Engineer: The target is a JAB1/MPN/MOV34 metalloenzyme domain-containing protein from Gemmatimonadota.

Target sequence: MIIDRTVLDEIRRAVETQYPNEGCGLLVGEVGGGVRVAHQLAMTNRRIGDGAKAKRYWIAPEDFRAASHAVAAAGLEIVGVYHSHPDAPACPSSYDREHAWPWYRYLIVSVADGTASDVRAWQLRDDRSGFIEHAVRIEN

Starting minibinder: MSKEERKRRALALVRIIKRKLEENDPSADVYLLMLLRLVANREEYFELFEEVDEIFRTEPLREAKERVEKIVERIKERVEAEQ

Analyst: All structures and effects here come from computation, not from experiment.

Engineer: Does binding survive L13F and R37Q intact?

Analyst: No, it is predicted to weaken sharply. In the starting binder, Leu13 rests against target Trp103, while Arg37 touches target Ala72 and hydrogen-bonds to the Leu76 backbone. The mutant cannot be placed reliably, but glutamine may be too short for that bond.

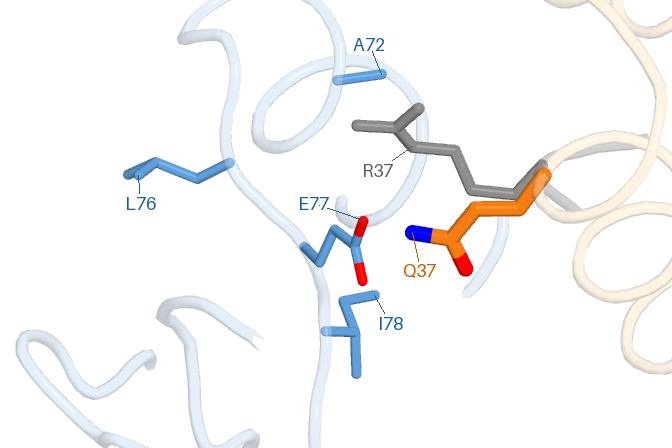
R37Q overlaid on the earlier pose near target Ala72 and Leu76, with the old side chain gray, the new one orange and target residues blue. Only one of the repeated predictions is pictured each time, with dashes for its possible hydrogen bonds; the discussion ignores those that don't recur across predictions.

Engineer: Quick sanity check on F46V with D53E: gain, loss, or wash?

Analyst: A large predicted loss, with no dependable placement. Binder Phe46 covers target His69, Ala72 and Ala73, and binder Asp53 forms a salt bridge with target Arg65. Valine probably covers less of that helix, while glutamate keeps the charge but changes its reach.

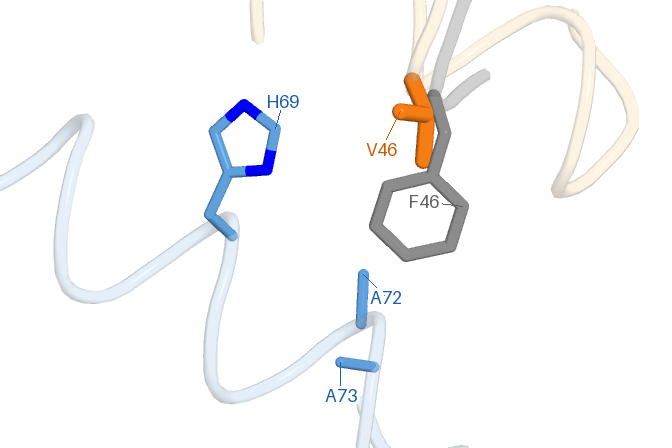
F46V beside target His69, Ala72 and Ala73.

Engineer: Should R37L with R57M be avoided?

Analyst: Yes, modelled binding drops steeply, and the binder sits differently. Its Leu37 meets target Phe64, Ala67, Ser68 and Ile78, giving up arginine's hydrogen bond. Binder position 57, which only grazed target Arg65, now lies against target Arg46 and Ile48. New hydrophobic contacts need not make a better interface.

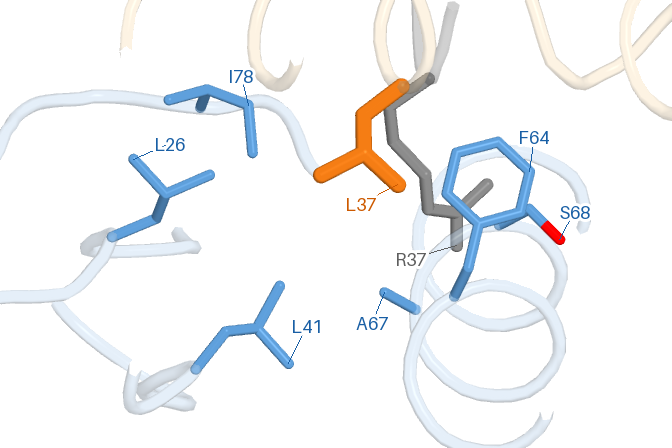
R37L near target Phe64, Ala67, Ser68 and Ile78, with the old binder overlaid on the new pose.

Engineer: Does binding hold up under Y31F and Y45H?

Analyst: No, it is expected to be far weaker, and the pose is uncertain. Binder Tyr31 normally leans on target Trp101 and Pro102, and binder Tyr45 on target Ala72. Either the missing hydroxyl at 31 or the smaller, more polar ring at 45 could be responsible.

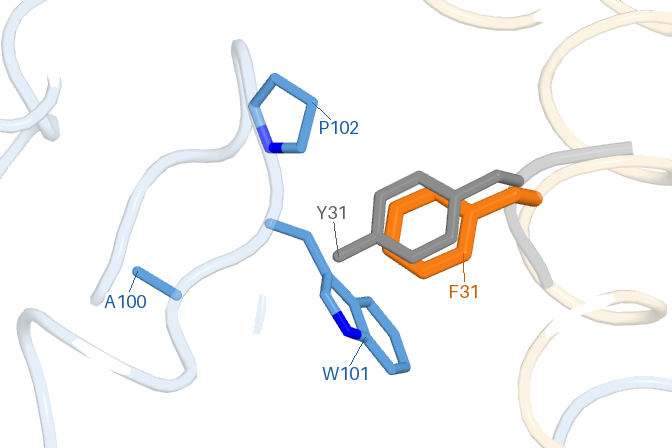
Y31F beside target Trp101 and Pro102.

Engineer: M34V with R37W: gain, loss, or wash?

Analyst: A heavy computed loss, without a trustworthy pose. Binder Met34 stretches across target Pro102, Trp103 and Tyr104, which short, branched valine probably cannot do. Tryptophan is also unlikely to reproduce the binder's Arg37 hydrogen bond.

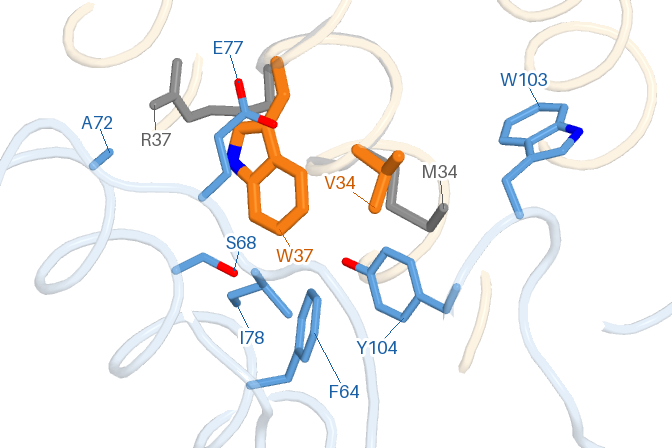
M34V and R37W overlaid on the earlier pose near target Ala72, Trp103 and Tyr104.

Engineer: Should R9F with Y31W be avoided?

Analyst: Yes, predicted binding falls greatly. Binder Arg9 lies along target Trp103, and binder Tyr31 against target Trp101 and Pro102. Bulkier rings might crowd this loop, though the mutant's position is too uncertain to tell.

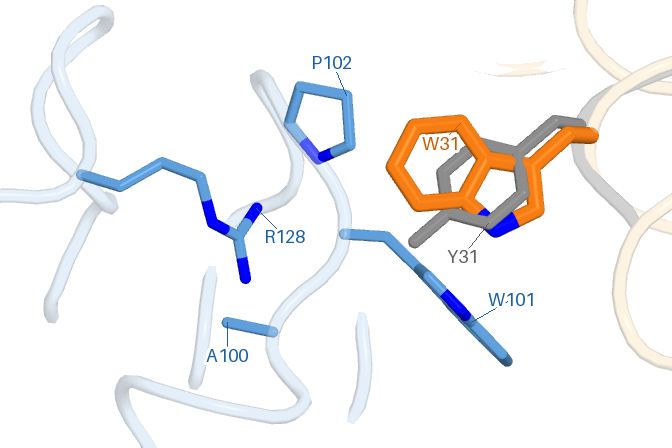
Y31W overlaid on the earlier pose near target Trp101, Pro102 and Arg128.

Engineer: Does binding survive E4R and F49H intact?

Analyst: Yes, and it is predicted to improve, so this mutant replaces the start as the running best. Binder His49 keeps phenylalanine's contacts with target Arg65 and His69, and its polar ring adds a hydrogen bond to the Arg65 backbone. Binder position 4 has no lasting contact before or after, making His49 the likelier, though unproven, cause.

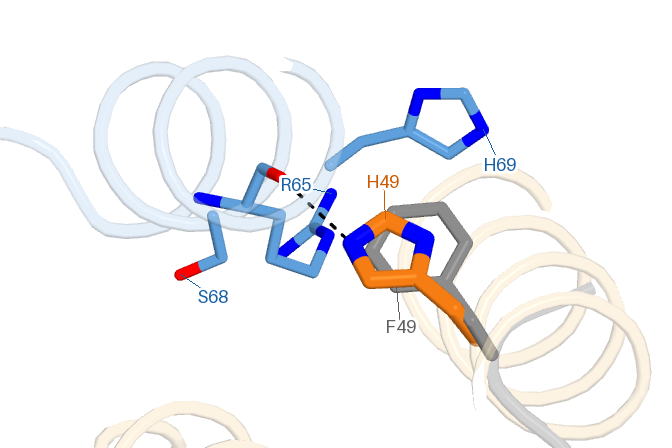
F49H beside target Arg65, Ser68 and His69.

Engineer: Quick check on R42E with E43K: gain, loss, or wash?

Analyst: A large modelled loss. Binder Arg42 hydrogen-bonds to the backbone of target Ala72 and Ala73, whereas Glu42 disengages, plausibly because it cannot donate to carbonyls at a helix end. Binder position 43 makes no consistent contact either way.

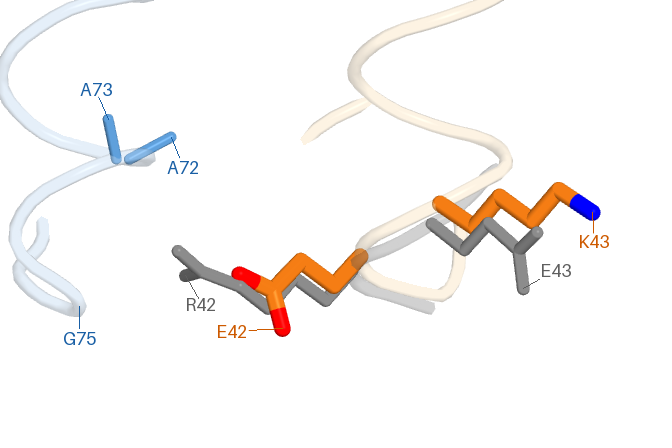
R42E and E43K with target Ala72, Ala73 and Gly75.

Engineer: Should I avoid F46E with H49F?

Analyst: Yes, expected binding drops sharply. Binder Glu46 leaves the target patch at His69, Ala72 and Ala73, whose alanines probably suit a charge poorly. Restored Phe49 still touches target Arg65 and His69 but lacks the hydrogen bond, and binder Arg42 loses its bond to target Ala72.

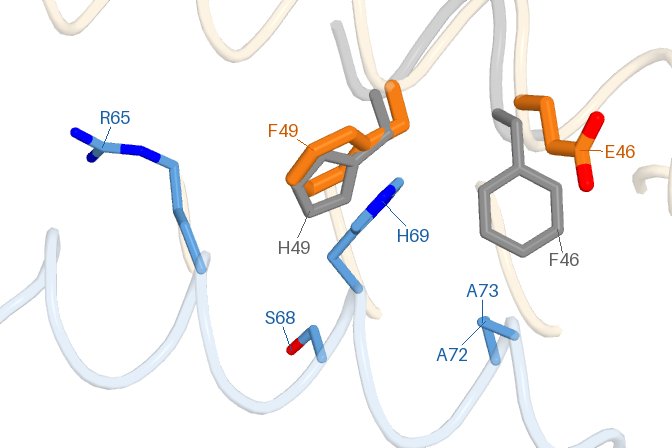
F46E and H49F with target Arg65, His69, Ala72 and Ala73.

Engineer: Does binding withstand R37G and D53A?

Analyst: No, the prediction is much weaker, with no clear pose. These mutations remove the side chains that bond to the target's Leu76 backbone and pair with its Arg65. Glycine may also loosen the binder's second helix.

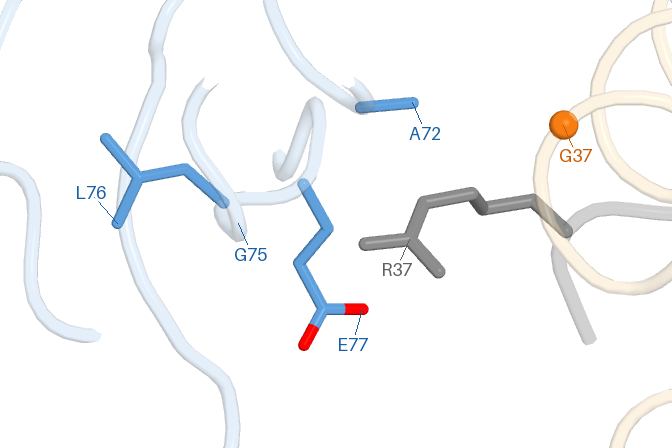
R37G with target Ala72 and Leu76.

Engineer: Is R9I with L13E a gain, a loss, or a wash?

Analyst: A severe predicted loss, again with no reliable placement. Both original binder residues touch target Trp103. Isoleucine shortens one side chain and glutamate puts a charge on the other, so the indole ring may lose its cover.

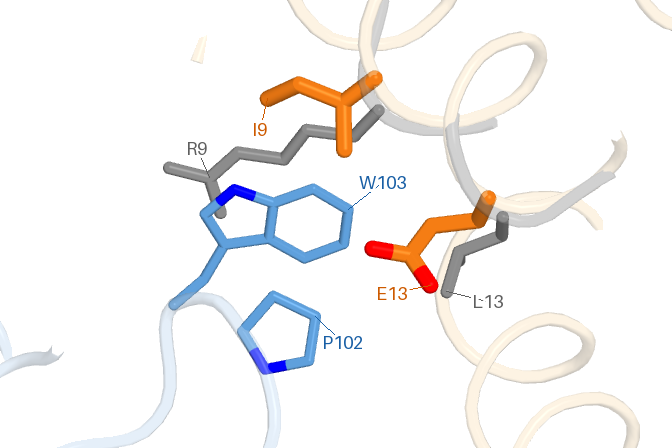
R9I and L13E overlaid on the earlier pose near target Pro102 and Trp103.

Engineer: Should A12L with F46Y be avoided?

Analyst: Yes, computed binding is far poorer. Binder Leu12 touches target Trp103, as alanine does. Binder Tyr46 keeps target Ala72 and Ala73 and hydrogen-bonds to their backbone, but leaves His69. Binder Tyr45 gains a bond to target Ser68, while binder Arg37 slips off target Ala72. These mixed changes don't readily explain so large a drop.

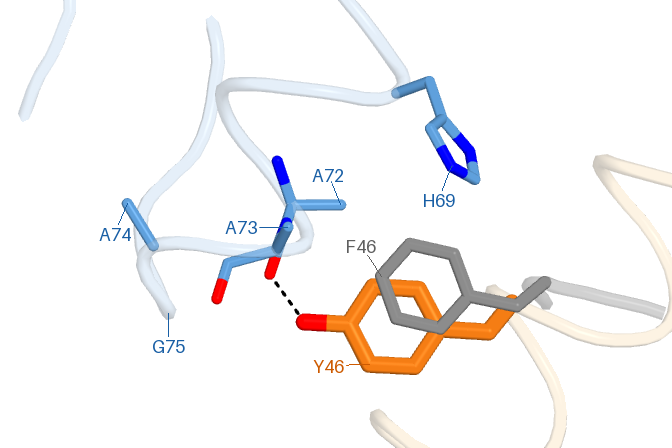
F46Y beside target His69, Ala72 and Ala73.

Engineer: Does binding survive S27M and Y45F intact?

Analyst: Yes, modelled binding improves, and both join the running best. Binder Ser27 has no stable contact, but the longer, nonpolar methionine reaches target Trp58 and Pro61. Binder Phe45 keeps target Ala72 and adds Ser68. Binder Asp29 also meets target Pro61, and binder His49 hydrogen-bonds to target Ser68. The broader interface probably helps, though neither mutation can be credited alone.

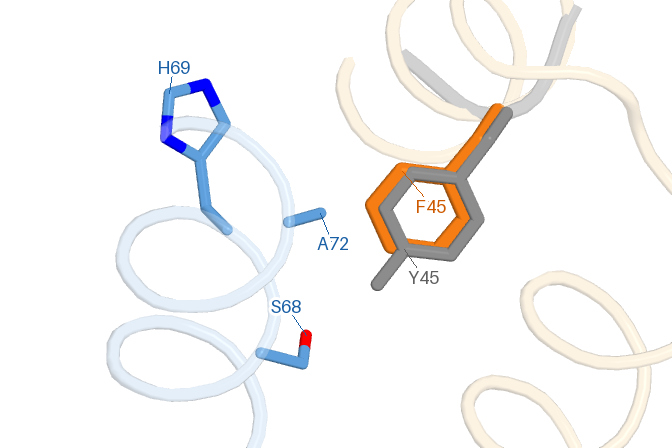
Y45F beside target Ser68, His69 and Ala72.

Engineer: Sanity check on R42F with F46V: gain, loss, or wash?

Analyst: A large predicted loss. Both positions let go of the target helix around Ala72 and Ala73. Binder Asp29, Met34 and Arg37 lose packing against target Arg65, Trp103 and Ala72, respectively. Binder Ile16 and Met27 pick up target Pro102 and Trp101, but binder Arg19 approaches target Arg128, which may repel it.

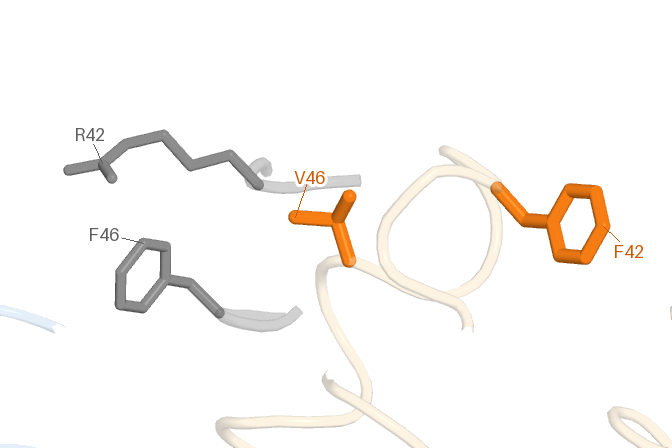
R42F and F46V, with the old binder overlaid on the new pose and no target residue near enough to draw.

Engineer: Should L33V with R42Y be avoided?

Analyst: Yes, binding is expected to fall steeply. Binder Val33 retains leucine's partners, target Phe64 and Arg65, but Tyr42 loses arginine's backbone bonds. Binder Met34 trades target Trp101 for Phe64, binder Asp29 loses packing against target Arg65, and binder Arg37 no longer bonds to target Leu76. The lost backbone bonds are a plausible cause.

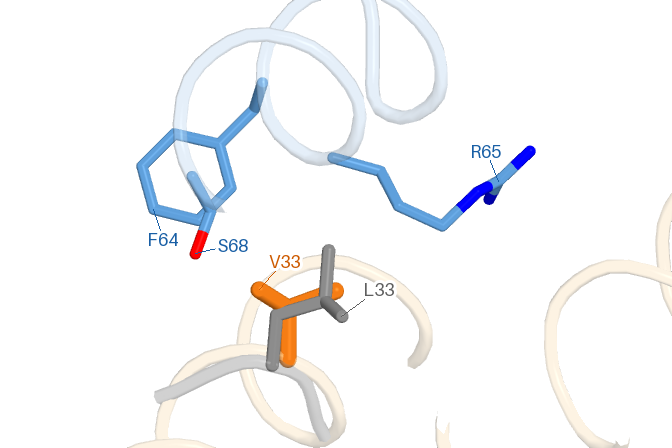
L33V beside target Phe64 and Arg65.

Engineer: Does binding come through Y31M and L33Y intact?

Analyst: No, it weakens greatly in the prediction. Binder Met31 keeps target Trp101 but loses Pro102, while binder Tyr33 stays on target Phe64 and Arg65. Binder Asp29, Met34 and Arg37 again lose packing, perhaps displaced by the larger ring, and binder Glu5 nears the like-charged target Asp126.

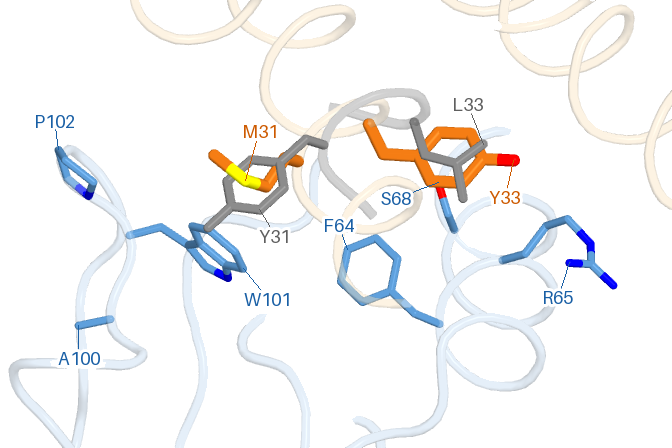
Y31M and L33Y with target Phe64, Arg65, Trp101 and Pro102.

Engineer: L13V with R42K: gain, loss, or wash?

Analyst: A predicted loss, though less severe. Binder Val13 still touches target Trp103, but Lys42 loses the backbone bonds, suggesting that charge alone cannot replace arginine's forked hydrogen-bonding group. Binder Arg37 leaves target Ala72 and Leu76, binder Met34 leaves target Tyr104, and binder Glu5 approaches target Asp126. New contacts from binder Leu38 and His49 to target Trp103 and Ser68 apparently don't compensate.

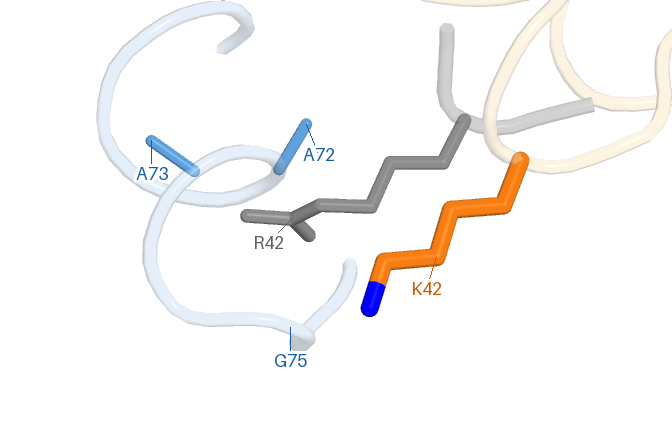
R42K with target Ala72, Ala73 and Gly75.

Engineer: Which design is best overall?

Analyst: The one carrying E4R, S27M, Y45F and F49H. It is predicted to bind far better than the start, with a confidently modelled interface.

Its sequence: MSKRERKRRALALVRIIKRKLEENDPMADVYLLMLLRLVANREEFFELHEEVDEIFRTEPLREAKERVEKIVERIKERVEAEQ

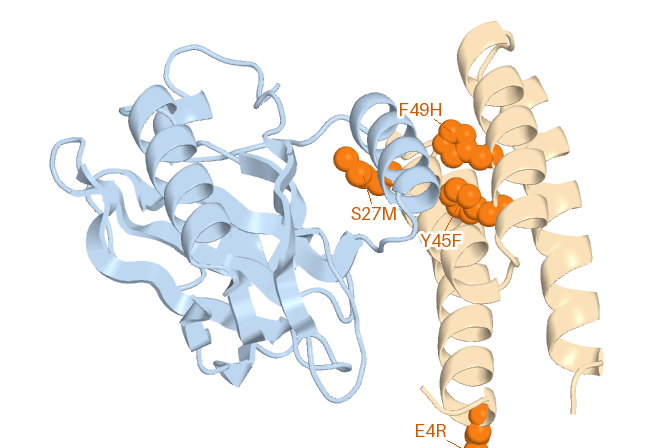
The final complex, with the target pale blue, the binder pale orange and the mutated side chains as orange spheres.

Engineer: What does this target want from a binder?

Analyst: The predictions favor nonpolar cover for the target's Trp101 to Tyr104 loop and Phe64, supplied by binder Leu13, Val30, Tyr31, Leu33, Met34 and the long side chain of Arg9. Binder Met27 extends that cover to target Trp58 and Pro61.

Along the target helix, they favor binder Asp29 and Asp53 pairing with target Arg65, a hydrogen-bonding ring at binder position 49, and phenylalanines at 45 and 46. Near that helix's end, they favor binder Arg37 and Arg42, which reach the target backbone.

Mutations come in pairs here, so individual preferences remain inferences. Still, every mutant replacing binder Arg37, Arg42 or Phe46 is predicted to bind worse, as is every one replacing Arg9, Leu13, Tyr31, Leu33, Met34 or Asp53. The predictions favor avoiding even conservative swaps there, and adding contacts that leave the existing ones in place.